Mutating a minibinder against shikimate kinase

Target, shikimate kinase: MQTNLNNVVLVGPMGSGKTTVGRRLSEKLGVNFYDADHEIIDKTGVSIDHIFDVEGEEGFRKRESDVLKELCSKDNIVLATGGGAVISKENRFEISKTGSVIYLLSSVDQILRRTAKSKTRPLLENSSNKRKTITDIIEARDPLYREIATIIIDTNEKKLNEVIHEILTHLQR

Starting binder: ERIIRLEDYSPEELRELGRRLGGREAYPALRWMIDHGLGDMEFTYRELFDFYDPAAHLWRREARRQ

Folding the sequences together gives this model.
């Protein structure tokens, strides 16, 4: 009863499916699901955009760190984190000590689909320079996720149920 | 939730966006993103916040080589 080692934390960039995977995983494990951004919104009563407009980056980062510290102190939860949460060394410490950390890899294609000018247009209209630039951006943050990850799951070309099964296999060993 | 497409912003608007995102290096990072073909991407403010910091790193690295 001295540790919170039963928690599962999902980390990864935009497009990796942290909230969707986290919600389904929590259902399978029979535990509560939390999303750090949603907790910030619930606590403040305003959108993330509003927090940035009023309090700036520093205000948002403080609120994010406070929420993560509180959530990481809970037992038997699944927690989805914001993509930039790992920038803070303090956040990496809190996340890494609370349980199993699952890094959900994201592909250039997933990011392109999420940010496309028209969600229905074919991905082939994007240039190779754009794809390389997005790849470089993803790779720049990759070491921070890998530093704290217990498990790394490639979500590319996998259905949600396949991702969940892979996670459960690793967790139940 | 506000959708941001960088190519729609004037230079003055980009500077203001950069200030709100996180400081003096954000504007060069946003400019770098436009120059590298990301100007037509649709971001939420939250997503852009996560994206610009690595872009600033890459911009600094590119500038140092030149």
């Amino acid at each position: 009863m001295q540790t919170n080692l039963n928690n599962v934390v999902l980390v990864g960039p935009m497009g990796s499916g942290k909230t969707t995977v986290g919600r389904r995983l929590s259902e399978k494990l029979g535990v509560n699901f939390y999303d750090a951004d949603h907790e910030i919104i619930d606590k403040t009563g305003v959108s993330i955009d509003h927090i940035f407009d009023v309090e700036g980056e520093e205000g948002f980062r403080k609120r994010e760190s406070d929420v993560l510290k509180e959530l990481c102190s809970k037992d038997n939860i699944v927690l989805a984190t914001g993509g930039g949460a790992v920038i803070s060394k303090e956040n990496r410490f809190e996340i890494s000590k609370t349980g199993s950390v699952i890094y959900l890899l994201s592909s250039v294609d997933q990011i392109l689909r999420r940010t496309a000018k028209s969600k229905t247009r074919p991905l082939l209209e994007n240039s190779s320079n754009k794809r390389k630039t997005i790849t470089d951006i993803i790779e720049a943050r990759d070491p921070l996720y890998r530093e704290i990850a217990t498990i790394i799951i490639d979500t590319n070309e996998k259905k949600l149920n396949e991702v969940i099964h892979e996670i459960l296999t690793h967790l139940q060993r | 939730e506000r959708i941001i497409r960088l190519e729609d912003y004037s230079p003055e608007e980009l500077r203001e966006l950069g200030r709100r995102l996180g400081g003096r290096e954000a504007y060069p990072a946003l400019r770098w993103m436009i120059d590298h073909g990301l100007g037509d991407m649709e971001f939420t403010y939250r997503e852009l916040f996560d994206f610009y910091d690595p872009a600033a790193h890459l911009w600094r690295r590119e500038a140092r080589r030149q």

All structures and binding effects here are model predictions, and experiments might show something different.

1. Problem: The starting binder is the current lead. Its loop residue G37 grazes target K130, while E42 forms a backbone hydrogen bond with target T115 and rests on K117. What does G37->K/E42->Y do? Solution: The mutant is far inferior by the score, and the model cannot place it confidently. Lysine may repel target K130, or tyrosine may disturb the loop, but the two effects cannot be separated.

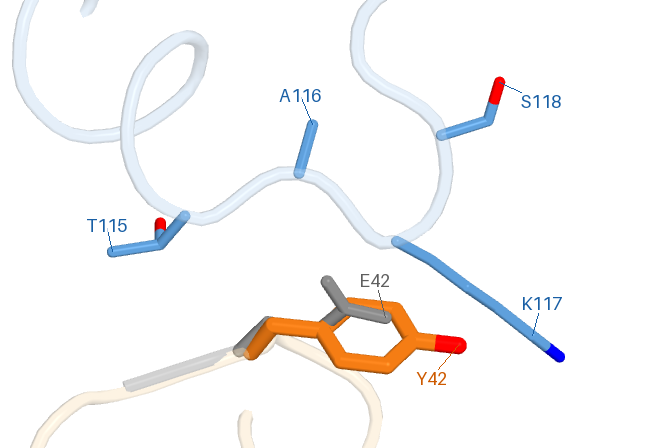
E42->Y laid onto the earlier pose near target T115, A116, K117 and S118, with the old side chain gray, the new one orange and target residues blue. Each close-up shows one of several predicted models, with close polar atoms joined by dashes; a bond that most other predictions lack is treated as absent in the text.

2. Problem: Binder R5, in a loop, only brushes target K117. How does R5->D fare? Solution: By the model, binding is much less likely, and no reliable pose emerges. So faint a contact does not explain this; the charge reversal may unsettle the binder's own fold.

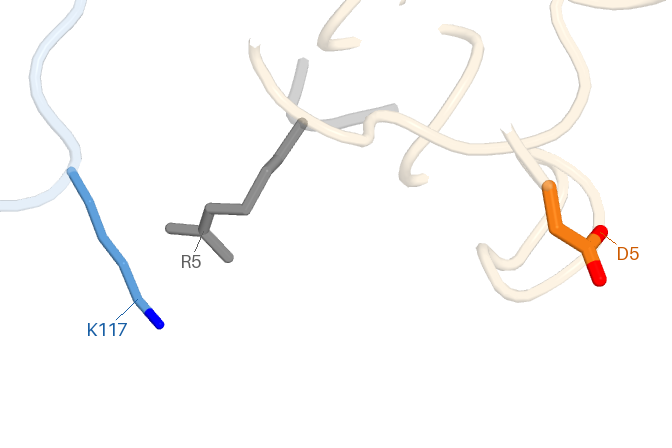
R5->D laid onto the earlier pose beside target K117.

3. Problem: Binder loop residue M41 lies against target T115 and I134. What follows from M41->P? Solution: This mutant is far inferior by the score and has no convincing pose. Proline lacks methionine's reach and restricts the backbone, possibly upsetting the neighboring hydrogen bond to target T115.

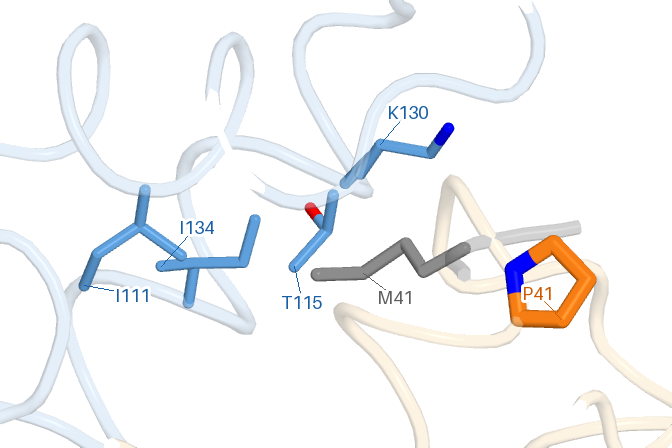
M41->P laid onto the earlier pose near target I111, T115, K130 and I134.

4. Problem: Binder R20 in helix 1 forms a salt bridge with target D53, and Y45 in helix 3 leans on target D49 and F52. What about R20->Q/Y45->W? Solution: The mutant is superior by the score and becomes the current lead. Q20 hydrogen-bonds to target D53, and W45 keeps tyrosine's partners. Binder D53 and A55 gain contacts with target I87 and I137 respectively, while binder L38 leaves target I134. The broader ring may cover F52 better, or the neutral amide may fit better, but neither mutation is tested alone.

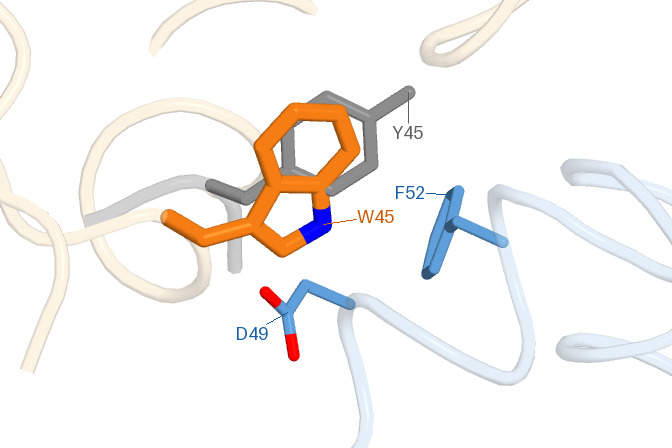
Y45->W with target D49 and F52.

5. Problem: Binder P54 in helix 3 sits against target I137 and R141. What is the effect of P54->T? Solution: By the model, binding is about as likely as before, so P54 stays. T54 still meets I137 and hydrogen-bonds to R141. Binder D53 gains a salt bridge with target R61, but the new contacts with target I87 and through binder A55 disappear. Gains and losses plausibly cancel.

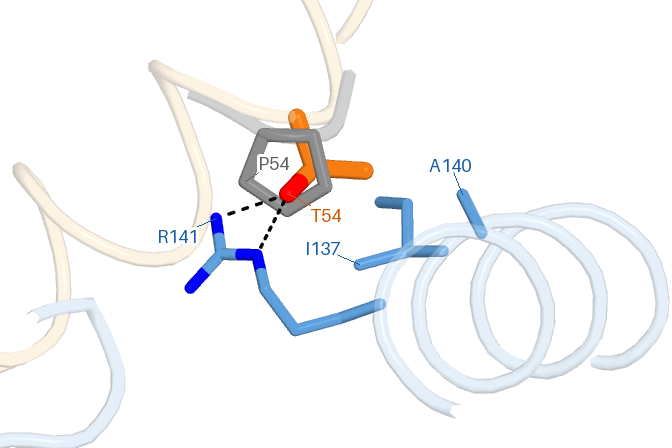
P54->T with target I137, A140 and R141.

6. Problem: Binder F51 in helix 3 nestles among target M14, I111, I134 and I137. How does F51->T compare? Solution: It is much less likely to bind, by the model, which finds no dependable pose. Small, polar threonine probably leaves this hydrophobic pocket unfilled.

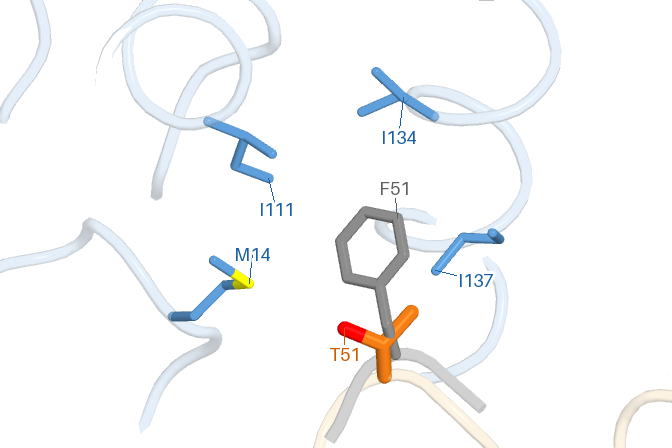
F51->T laid onto the earlier pose among target M14, I111, I134 and I137.

7. Problem: Binder L21 in helix 1 lies just within reach of target F52 and E57. What does L21->F bring? Solution: By the model, this mutant is more likely to bind, and it becomes the current lead. F21 itself still hardly touches the target. However, binder Q20 now rests on target D53 and hydrogen-bonds to the backbone of D49, and binder L38 regains target I134. Binder R5, R46 and E47 each lose some packing. The ring may act indirectly, adjusting how helix 1 sits.

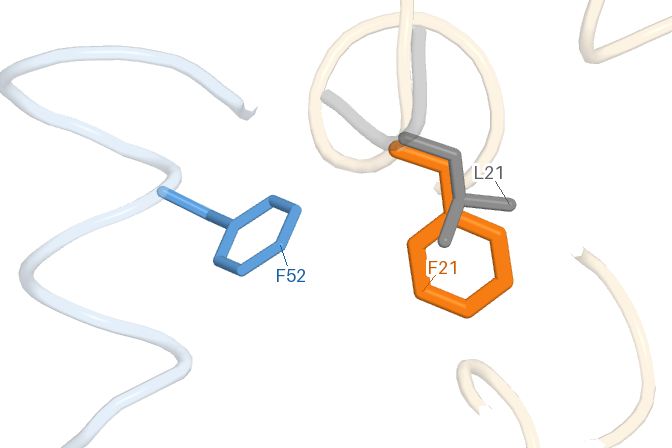
L21->F near target F52.

8. Problem: Binder Q20 hydrogen-bonds to target D49 and D53, and binder P54 contacts target I137 and R141. What happens with Q20->R/P54->T? Solution: By the score, the mutant is far inferior. R20 forms salt bridges with both aspartates, and T54 hydrogen-bonds to R141. Yet binder L38, D53 and A55 lose packing, and binder R46 comes close to the like-charged target R61. Since P54->T made little difference in an earlier lead, arginine is the likelier cause, though it is not isolated here.

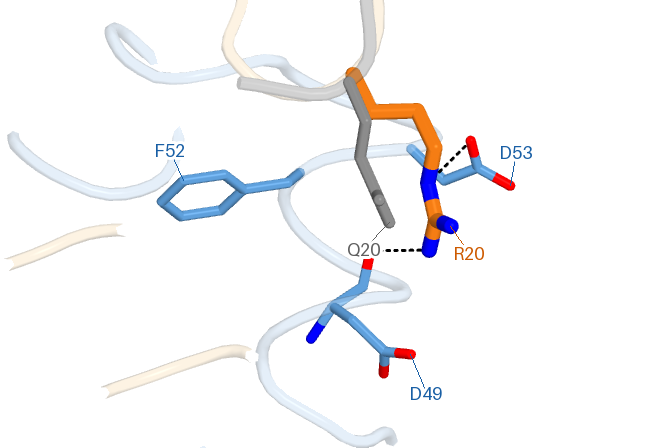
Q20->R with target D49, F52 and D53.

9. Problem: Binder H57 in helix 3 has no lasting contact with the target. Does H57->E matter? Solution: The mutant is on a par with the current lead by the score, and H57 is kept. Glutamate finds no steady partner either, which probably explains the tolerance.

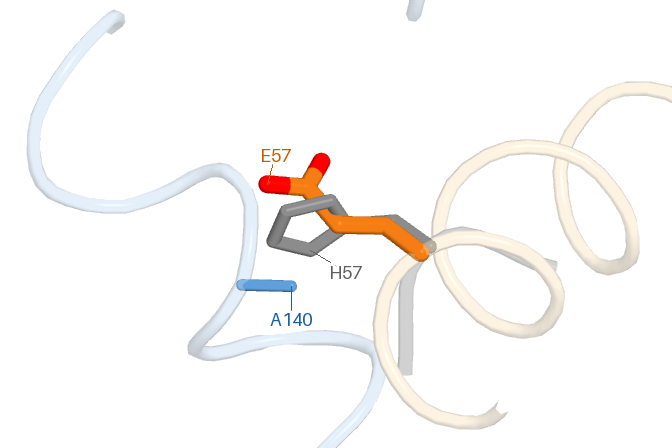
H57->E near target A140.

10. Problem: In the binder's loops, E7 has no steady target partner, while F43 lies on target M14 and T115. How does E7->I/F43->W fare? Solution: The mutant is less likely to bind, by the model. I7 makes no lasting contact, and W43 keeps the same partners, so the contacts leave the decline unexplained. Tryptophan may fit awkwardly, or isoleucine may disturb its own loop.

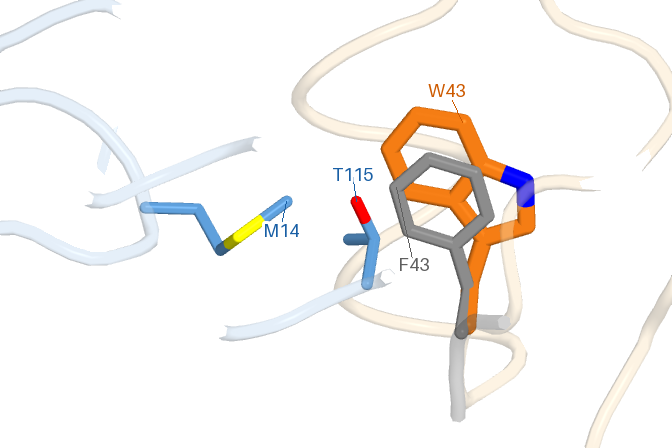
F43->W with target M14 and T115.

11. Problem: Binder D53 in helix 3 forms salt bridges with target R61 and R141, but also lies near the negative target E57. What comes of D53->T? Solution: The model rates binding about equally likely, and the current lead stands. T53 retains only packing against R141. Relief from the repulsion may offset the lost salt bridges.

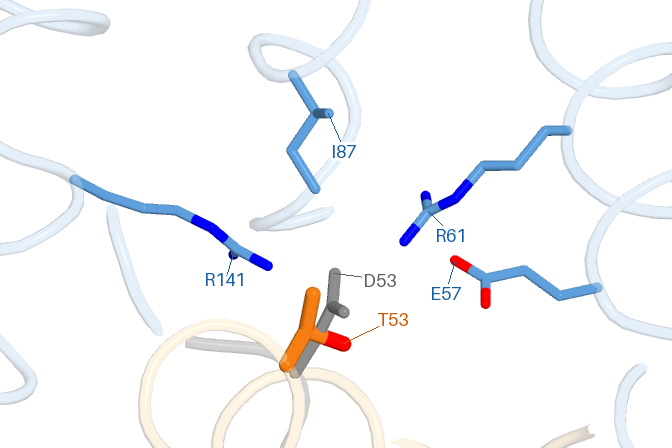
D53->T with target E57, R61, I87 and R141.

12. Problem: Binder F43 rests its ring on target M14 and T115. What does F43->L do? Solution: The result is far inferior by the score. L43 touches the same residues, but binder W45 loses target I48, and binder D53 no longer packs against target R141. Phenylalanine's particular size and flat shape may help seat the adjoining helix 3.

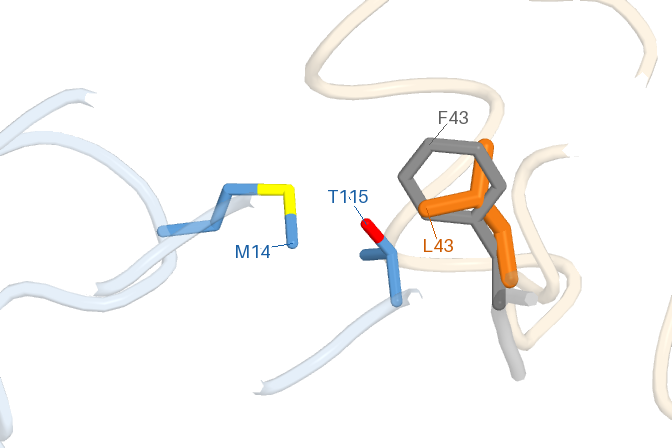
F43->L with target M14 and T115.

13. Problem: Binder F51 occupies the pocket formed by target M14, I111, I134 and I137. What is the outcome of F51->M? Solution: Binding becomes much less likely, by the model. M51 reaches M14 and I137 but misses I111 and I134. Binder Q20 loses its hydrogen bond to target D49, and a new salt bridge from binder R46 to target E64 does not compensate. Taken with F51->T, this suggests the pocket needs a ring's bulk as well as hydrophobicity.

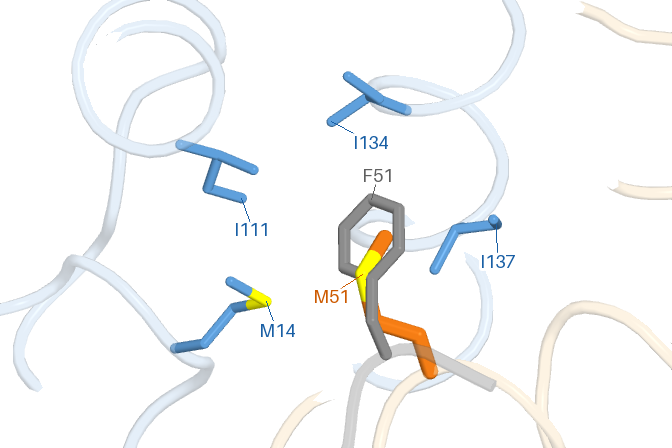
F51->M among target M14, I111, I134 and I137.

14. Problem: Binder D50 in helix 3 only skims target M14, G83, G84 and R141 in the current lead. How does D50->T compare? Solution: The mutant is far inferior by the score, with no trustworthy pose. In the starting design, D50 hydrogen-bonds to the backbone of target G84. Its compact carboxylate may suit this glycine-rich loop and the nearby arginine better than the light contacts imply.

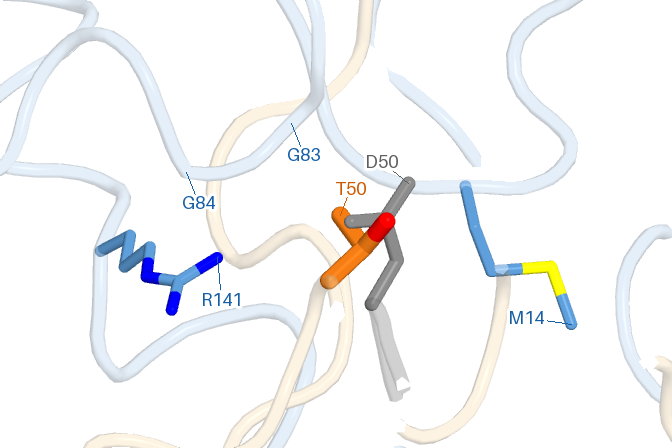
D50->T laid onto the earlier pose near target M14, G83, G84 and R141.

15. Problem: Binder E7 makes no steady target contact, while binder D53 pairs with target R61 and R141 close to E57. What follows from E7->G/D53->L? Solution: By the model, the mutant is much less likely to bind. Neither new residue holds a target contact, and the pose shifts: binder W32 gains target I137, while binder Q20 lets go of target D49 and D53. Because D53->T is tolerated, lost charge at position 53 seems an insufficient explanation. Leucine may suit these charged surroundings poorly, or glycine may loosen its loop.

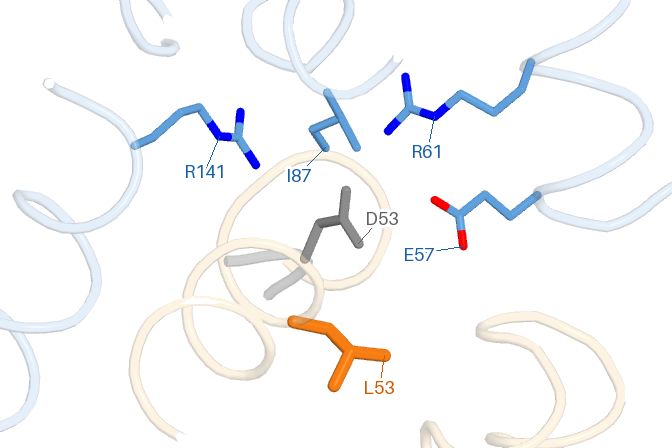
D53->L with target E57, R61, I87 and R141.

16. Problem: Binder D50 lightly touches target M14, G83, G84 and R141. What about D50->Y? Solution: The score marks it as far inferior, and its placement is uncertain. Tyrosine may crowd the site, but the smaller threonine also fares badly, so losing the carboxylate is the more plausible shared cause.

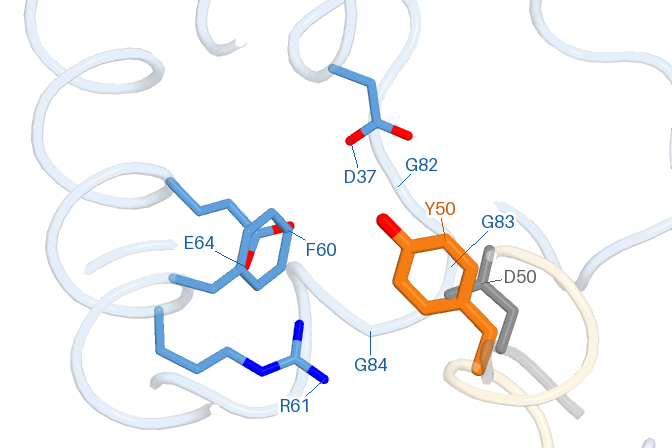
D50->Y laid onto the earlier pose near target D37, F60, R61, E64, G82, G83 and G84.

The best design is mutant 7, carrying R20->Q/L21->F/Y45->W. It is far superior to the start by the score, and its predicted interface is confident.

Final binder: ERIIRLEDYSPEELRELGRQFGGREAYPALRWMIDHGLGDMEFTWRELFDFYDPAAHLWRREARRQ

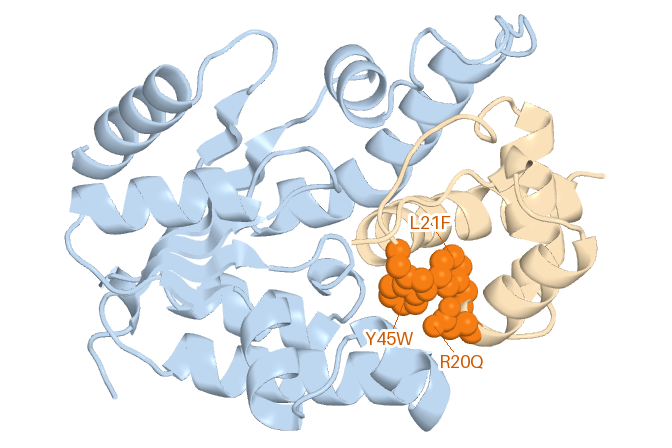
The final complex, with the target pale blue, the binder pale orange and side chains that differ from the start as orange spheres.

What do the predictions favor against this target? Binder helix 3 and the loop before it carry most of the interface. The model prefers phenylalanine at binder position 51, among target M14, I111, I134 and I137, and at 43, against target M14 and T115. It also favors keeping binder M41 on target T115 and I134, and D50 beside the target's glycine-rich loop. Near target D49, F52 and D53, it favors binder F21 and the pair Q20 and W45. The best design also retains salt bridges from binder D40, R46 and E47 to target K130, D37 and R114 respectively, though no mutation tests them.

Binder positions 53 and 54 each accept threonine, and 57 accepts glutamate, without predicted gain. The predictions argue against smaller, nonaromatic side chains at binder positions 43 and 51, proline at 41, removing the acid at 50 and reversing the charge at 5. They also caution against judging by contacts alone: extra salt bridges can accompany weaker predicted binding, and residues that scarcely touch the target can matter greatly.